Scientist: A tyrosine sits on a strand in this site on the target, a glyoxalase-like domain-containing protein from the Terrabacteria group.

The target sequence is: MQIVLDAQDTQRLATFWAAALADRGYRLPTPPDGAPDWPTWLRAQGVPEEQWGAGFALDNDDPAQPRLYLQRVPEGKTTKNRVHLDLLAGGGAGVPLPEQEQRVDAAVERLVAAGAVLVERRTELGVHWAVLLDPEGNEFCA

The starting nanobody is: EVQLVESGGGVVQPGGSLRLSCVASRIDVSRSLMAWYRQTPGNQRDWLATIMFGFVFLYADSVKGRFTVSRDNAKNTVYLQMNSLRPEDTALYYCRDDTGSYWGQGTLVTVSS

The predicted pose of the binder on its target:
């Protein structure tokens, strides 16, 4: 199974999600031929600039992890996402609630520094989590 | 060792079509940057089209609308469908895995009246 995210800016969103999912082994793919970054390699190949953002994948060496793709679309987000990712930063109900809160706070700080927007924090049935937006306004939980 | 084998080249009249194939071994085309290039004598190889990770399709302006890249992941094969061929499309056509810098040996396409 693969997960595809629609994006207006695939490289920006891939950069965010690589940072957000780094602890699960996701990372930006390495450009070929020893290029320092993807724009340098794409320019050297002669790829027209309007195509540089057509799509982007995150690498993960663990075959049990779903592949994550970013696909360029012209449309911006207008309504609530019907599917969202949950990073499970608090560790679930088996973790004492004060420790869940500390883990979620640390994750929120890191995610906001990477470009997320905090919407709210919630606690239900002994589980604590945060609701955030990615840089393109897509809801996710941590 | 990675191995790329191109086929499907031949002689065709202007306006005709050909489909080139590139069978890969020891790499997974769905996880690779697979590309097509062509070369005329005395010139550098020109990039034509890329399939990034089996999903993203990129084209040089010179072939956009006439050439289509595709893949068959079950056969670990990439294709170049060439339509509306012109005499200037005459070249040796190469498949490349850009990720690992591996080249095929090429297949010759000749477009002549």
């Amino acid at each position: 199974m693969q997960i595809v995210l629609d994006a207006q800016d695939t490289q920006r969103l891939a950069t965010f999600w690589a940072a957000a999912l780094a602890d699960r082994g996701y990372r930006l793919p390495t450009p070929p031929d020893g290029a320092p970054d993807w724009p340098t390699w794409l320019r050297a190949q002669g790829v027209p600039e309007e195509q540089w953002g057509a799509g982007f994948a995150l690498d993960n060496d663990d075959p049990a992890q779903p592949r994550l793709y970013l696909q360029r679309v012209p449309e911006g987000k207008t309504t609530k996402n019907r599917v969202h990712l949950d990073l499970l930063a608090g560790g679930g109900a088996g973790v004492p609630l004060p420790e869940q809160e500390q883990r979620v706070d640390a994750a929120v700080e890191r995610l906001v520094a990477a470009g997320a927007v905090l919407v709210e924090r919630r606690t239900e049935l002994g589980v604590h989590w945060a609701v955030l937006l990615d840089p393109e306004g897509n809801e996710f939980c941590a | 060792e990675v191995q790329l084998v191109e086929s499907g080249g031949g002689v065709v009249q202007p306006g005709g079509s050909l489909r080139l194939s590139c069978v890969a071994s020891r790499i997974d085309v769905s996880r690779s940057l697979m590309a097509w290039y062509r070369q005329t004598p005395g010139n550098q190889r020109d990039w034509l089209a890329t399939i990034m990770f089996g999903f993203v399709f990129l084209y040089a302006d010179s072939v956009k609308g006439r050439f289509t890249v595709s893949r068959d992941n079950a056969k670990n094969t990439v294709y170049l469908q060439m339509n509306s061929l012109r005499p200037e499309d005459t070249a040796l056509y190469y498949c490349r895995d850009d990720t690992g810098s591996y080249w095929g040996q090429g297949t010759l396409v000749t477009v002549s009246s």

Numbering is sequential along each chain, with no antibody scheme. What are we judging from?

Colleague: The structures and binding outcomes are all computer predictions, not measurements.

Scientist: In the binder's CDR1, L33 rests against target P32 and W38. Does L33→I reduce affinity?

Colleague: No, it raises predicted affinity, and this design becomes the current lead. I33 keeps both contacts and adds target W41, so branching nearer the backbone may suit this nonpolar patch.

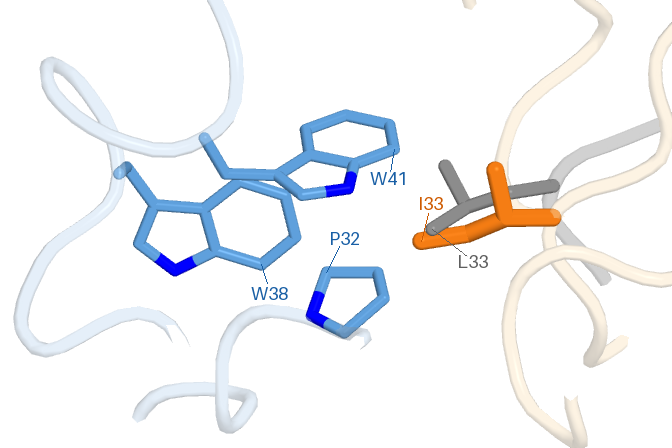
Binder L33→I, with the old side chain gray, the new one orange, and target P32, W38 and W41 blue. In every panel, a dashed line is a polar contact in that particular model; only those that persist from model to model count as bonds in the text.

Scientist: Binder F55, in CDR2, touches target Q2 and Y69. How would binding shift with F55→E?

Colleague: It would probably not shift, so the lead stands. E55 retains only the Y69 contact, suggesting that the binder's ring is dispensable.

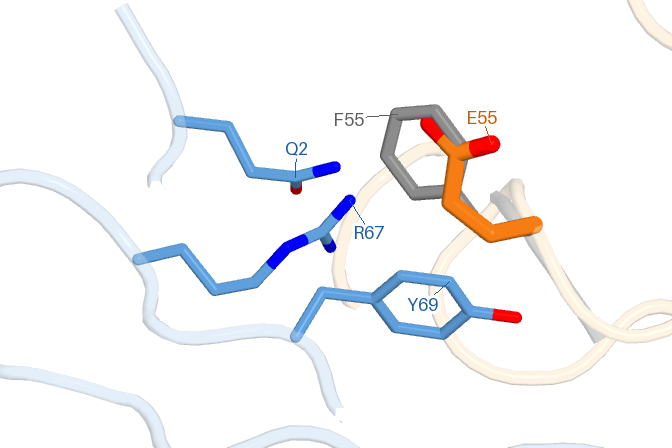
Binder F55→E beside target Q2, R67 and Y69.

Scientist: Binder L58, in CDR2, lies against target V47 and Q51. Would you expect L58→G to help engagement?

Colleague: No, it should greatly hinder it, so leucine stays. This design cannot be placed reliably on the target. Glycine may remove nonpolar packing and loosen the backbone.

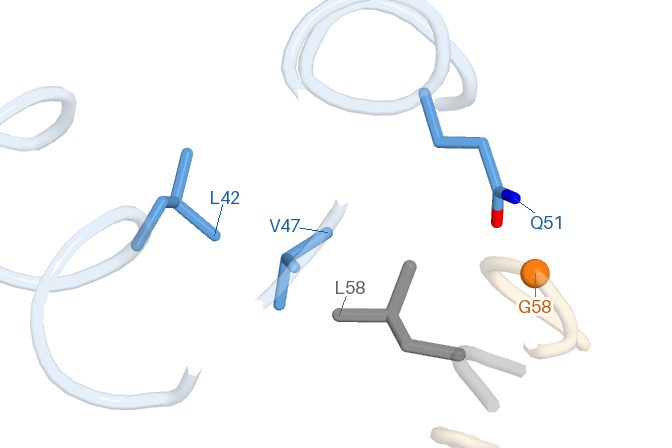
Binder L58→G with target L42, V47 and Q51.

Scientist: Binder V56, in CDR2, contacts target G55 and Y69. Does V56→T impair binding?

Colleague: No, it improves predicted binding and joins the current lead. T56 hydrogen-bonds to target Y69 and the G55 backbone, so a hydroxyl on a similarly sized side chain probably helps. Binder F53 also gains target F56, while binder I33 loses target W41.

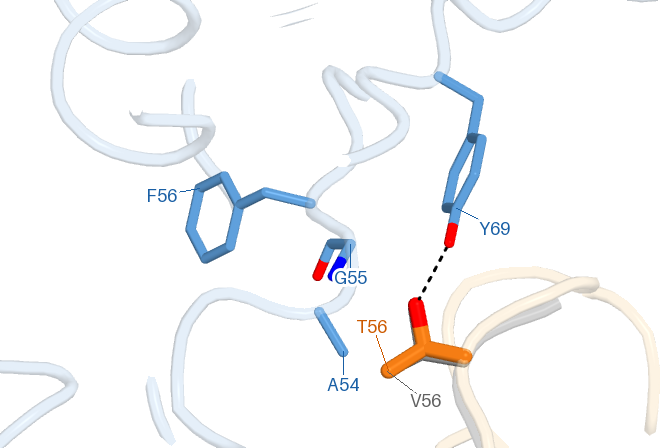
Binder V56→T among target A54, G55, F56 and Y69.

Scientist: Binder F53, in CDR2, nestles among target P29, W38, F56, A57 and Y69. Is F53→Y beneficial, detrimental or neutral?

Colleague: Strongly detrimental in the prediction, so it is dropped. Y53 touches target A57 and R67, with a backbone hydrogen bond to R67, but leaves the aromatic residues. Binder T56 loses its bond to target G55. The largely nonpolar pocket may not accommodate the hydroxyl.

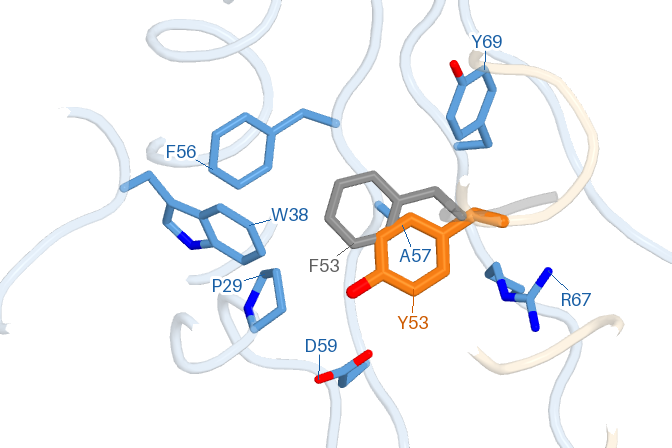
Binder F53→Y with target W38, F56, A57, R67 and Y69.

Scientist: Binder R31, in CDR1, sits near target R67, another positive charge. True or false: R31→Y would favor binding.

Colleague: False; predicted binding is about the same, and arginine stays. Y31 leans against R67, but removing the like charge apparently brings no net gain.

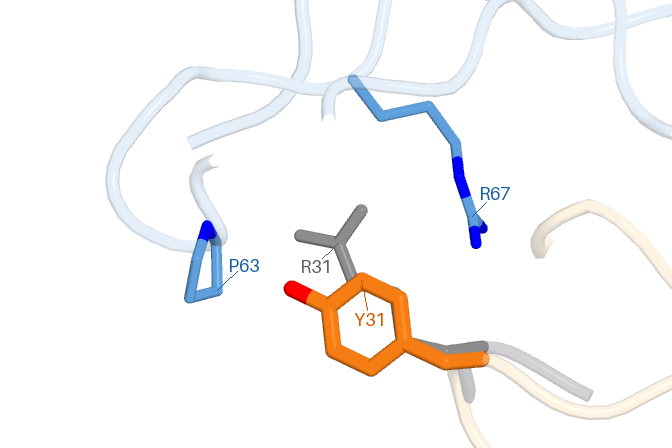
Binder R31→Y near target P63 and R67.

Scientist: Binder S30, in CDR1, has a backbone hydrogen bond to target R67, and binder F55 touches target Y69. Do S30→D and F55→A together reduce affinity?

Colleague: No, they raise modelled affinity, and both enter the current lead. D30 keeps its bond and adds a salt bridge to R67. A55 still touches Y69 and gains a backbone hydrogen bond to it. Binder R31 now bonds to target N60's backbone, and binder F53 makes a backbone bond to R67, though binder T56 loses its bond to target G55. Charge pairing and a closer backbone fit could both contribute, but neither swap is isolated.

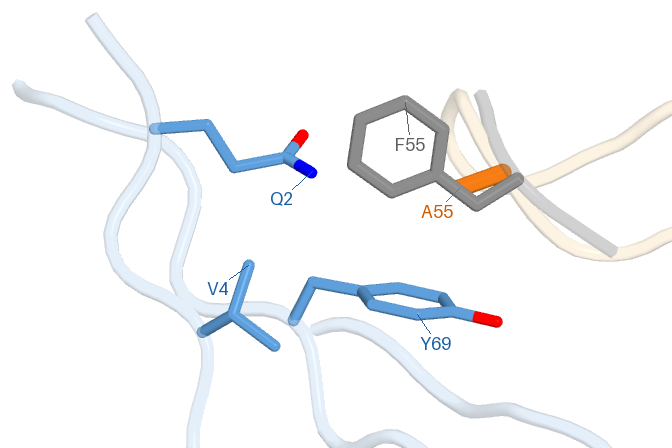
Binder F55→A with target Q2, V4 and Y69.

Scientist: Binder F53 now has both its pocket and that backbone bond. How would binding shift with F53→I?

Colleague: It would likely weaken, so the lead is unchanged. I53 reaches only target A57 and R67, and binder A55 loses its bond to target Y69. Isoleucine probably cannot fill the space a flat ring does.

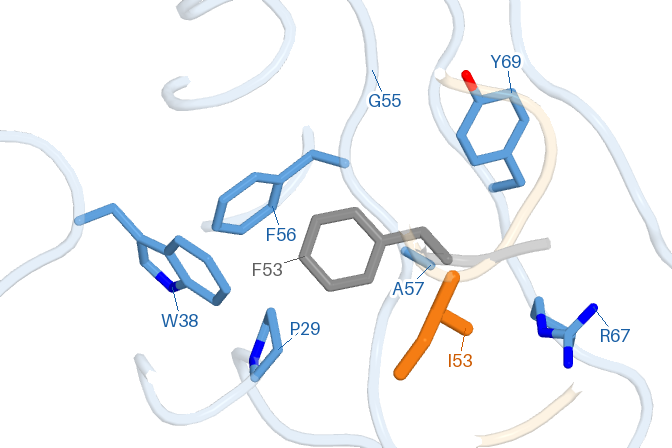
Binder F53→I among target P29, W38, F56, A57, R67 and Y69.

Scientist: Binder R31 bonds to target N60's backbone, while binder G54, in CDR2, grazes target R67. Would you expect R31→G with G54→R to help?

Colleague: No, they should hinder engagement, and neither is kept. G31 has no stable contact, R54 presses against the like-charged R67, and binder D30 and F53 lose their backbone bonds to R67. Repulsion, a looser CDR1 or both could be responsible.

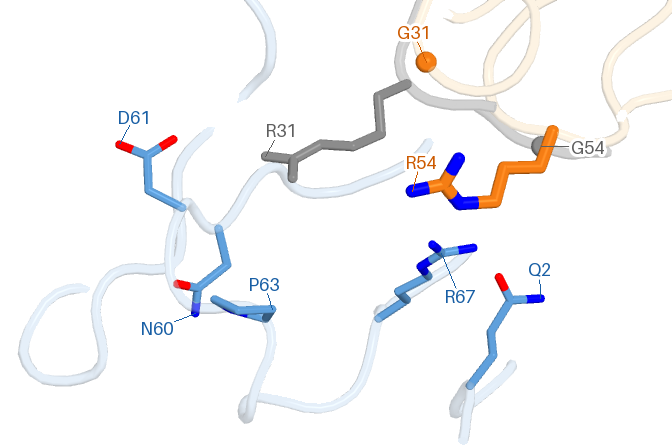
Binder R31→G and G54→R with target N60, D61, P63 and R67.

Scientist: Binder F57, in CDR2, only brushes target Q51. Does F57→A impair binding?

Colleague: Yes, predicted binding is severely impaired, so F57 stays. A57 still brushes Q51, which explains little. However, binder F53 loses target W38, F56 and its bond to R67, suggesting that the ring at 57 supports the loop's shape.

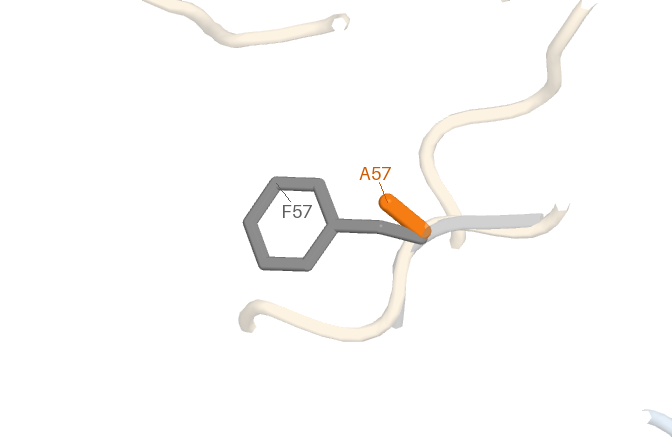
Binder F57→A, with no target residue close enough to draw.

Scientist: Back at binder F53, in the target's aromatic pocket, choose a label for F53→R: beneficial, detrimental or neutral.

Colleague: Detrimental, as computed, and it is set aside. R53 trades the pocket for a salt bridge with target D59, while binder I33 and D98 lose target W38 and W41, respectively. The charge pair seemingly cannot repay the lost packing.

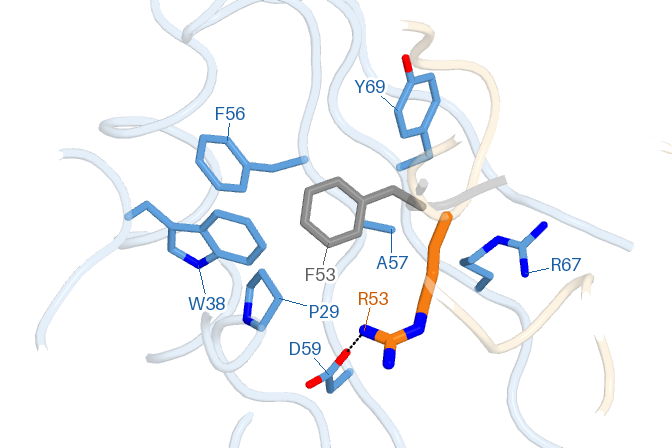
Binder F53→R with target W38, F56, D59, R67 and Y69.

Scientist: True or false: at binder F57, with its faint contact to target Q51, F57→Y would favor binding.

Colleague: False; binding should be essentially unaffected, so the lead holds. Y57 still skims Q51, although binder M52 loses target W38. Either aromatic ring may be able to brace the loop.

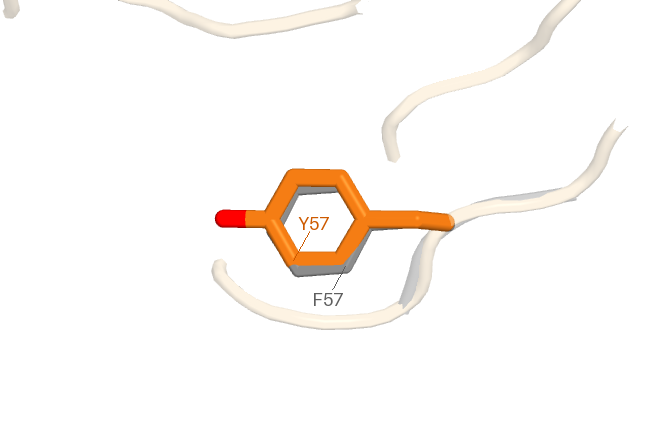
Binder F57→Y, with no target residue within drawing range.

Scientist: Binder R31 bonds to target N60, and binder F53 fills the pocket. Do R31→P and F53→L reduce affinity?

Colleague: Yes, predicted affinity falls sharply, and both are discarded. No dependable bound arrangement emerges. Proline may distort CDR1 and leucine may underfill the pocket, but their effects cannot be separated.

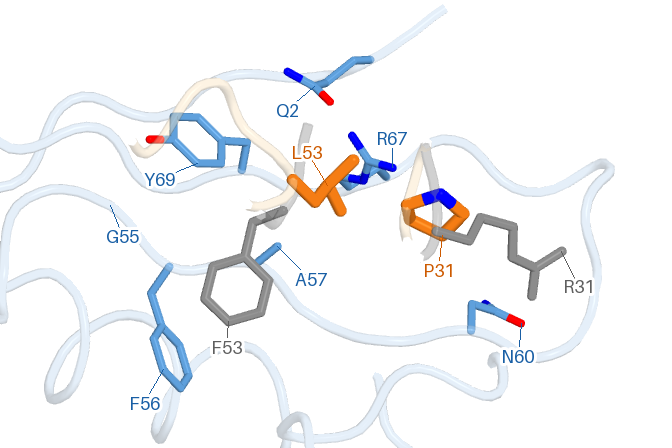
Binder R31→P and F53→L, laid onto the earlier design's pose, near target F56, N60, R67 and Y69.

Scientist: Binder L58 still meets target V47 and Q51. How would binding shift with L58→I?

Colleague: It would likely weaken, so leucine remains. I58 keeps both partners, while binder M52 loses target W38. The contacts explain this only partly; altered branching may disturb the fit.

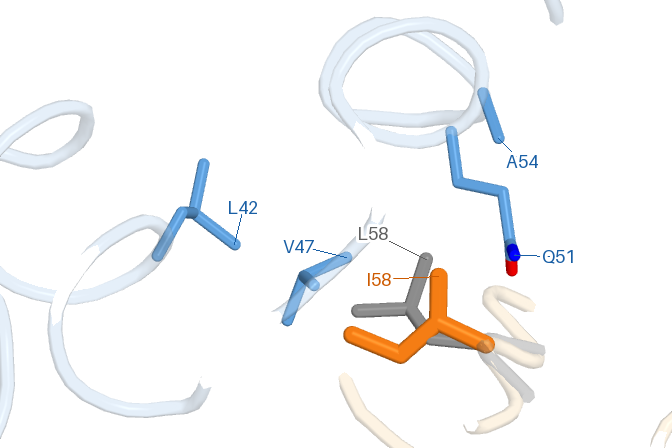
Binder L58→I beside target L42, V47, Q51 and A54.

Scientist: Binder F53 occupies the pocket, and binder T56 hydrogen-bonds to target Y69. Would you expect F53→D with T56→K to help?

Colleague: No, they should hinder engagement severely, and neither carries forward. The binder's placement is too uncertain to assign contacts. A charge in the nonpolar pocket could be costly, as could replacing the compact threonine with a long lysine.

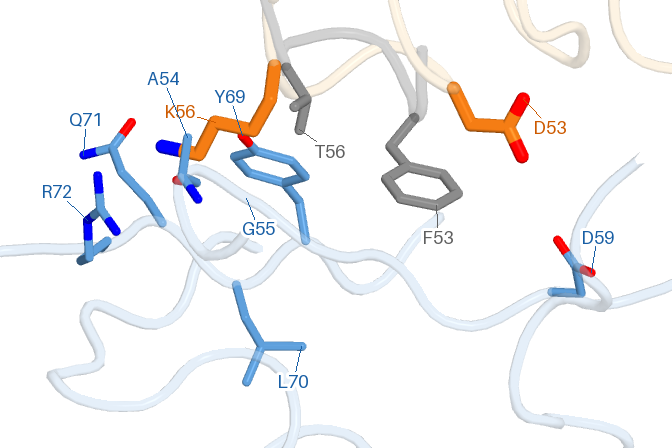
Binder F53→D and T56→K, laid onto the earlier design's pose, near target G55, D59, Y69 and R72.

Scientist: Which design comes out best overall?

Colleague: The one carrying S30→D, L33→I, F55→A and V56→T. Its predicted binding is far better than the starting design's, with moderate confidence in the interface.

Its sequence is: EVQLVESGGGVVQPGGSLRLSCVASRIDVDRSIMAWYRQTPGNQRDWLATIMFGATFLYADSVKGRFTVSRDNAKNTVYLQMNSLRPEDTALYYCRDDTGSYWGQGTLVTVSS

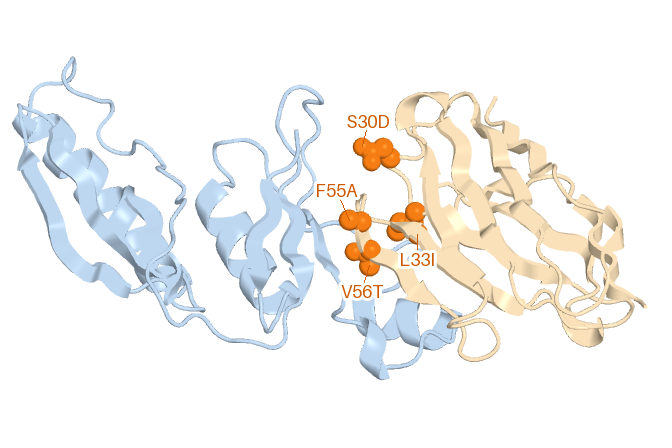
The final complex, with the target pale blue, the binder pale orange and side chains changed from the start as orange spheres.

Scientist: What does this target want from a binder?

Colleague: The predictions favor phenylalanine at binder position 53, among target P29, W38, F56, A57 and Y69. They also favor leucine at 58 against target V47 and Q51, and an aromatic ring at 57, probably as loop support. Isoleucine at 33 suits the target's tryptophans, and threonine at 56 offers a hydroxyl to target Y69. Aspartate at 30, facing target R67, and alanine at 55 are favored as a pair, while 31 tolerates tyrosine in the setting tried.

They argue against polar, charged or aliphatic replacements at binder 53, removing the ring at 57, and shrinking or rebranching 58. Arginine at 54, beside target R67, is also disfavored, at least together with glycine at 31.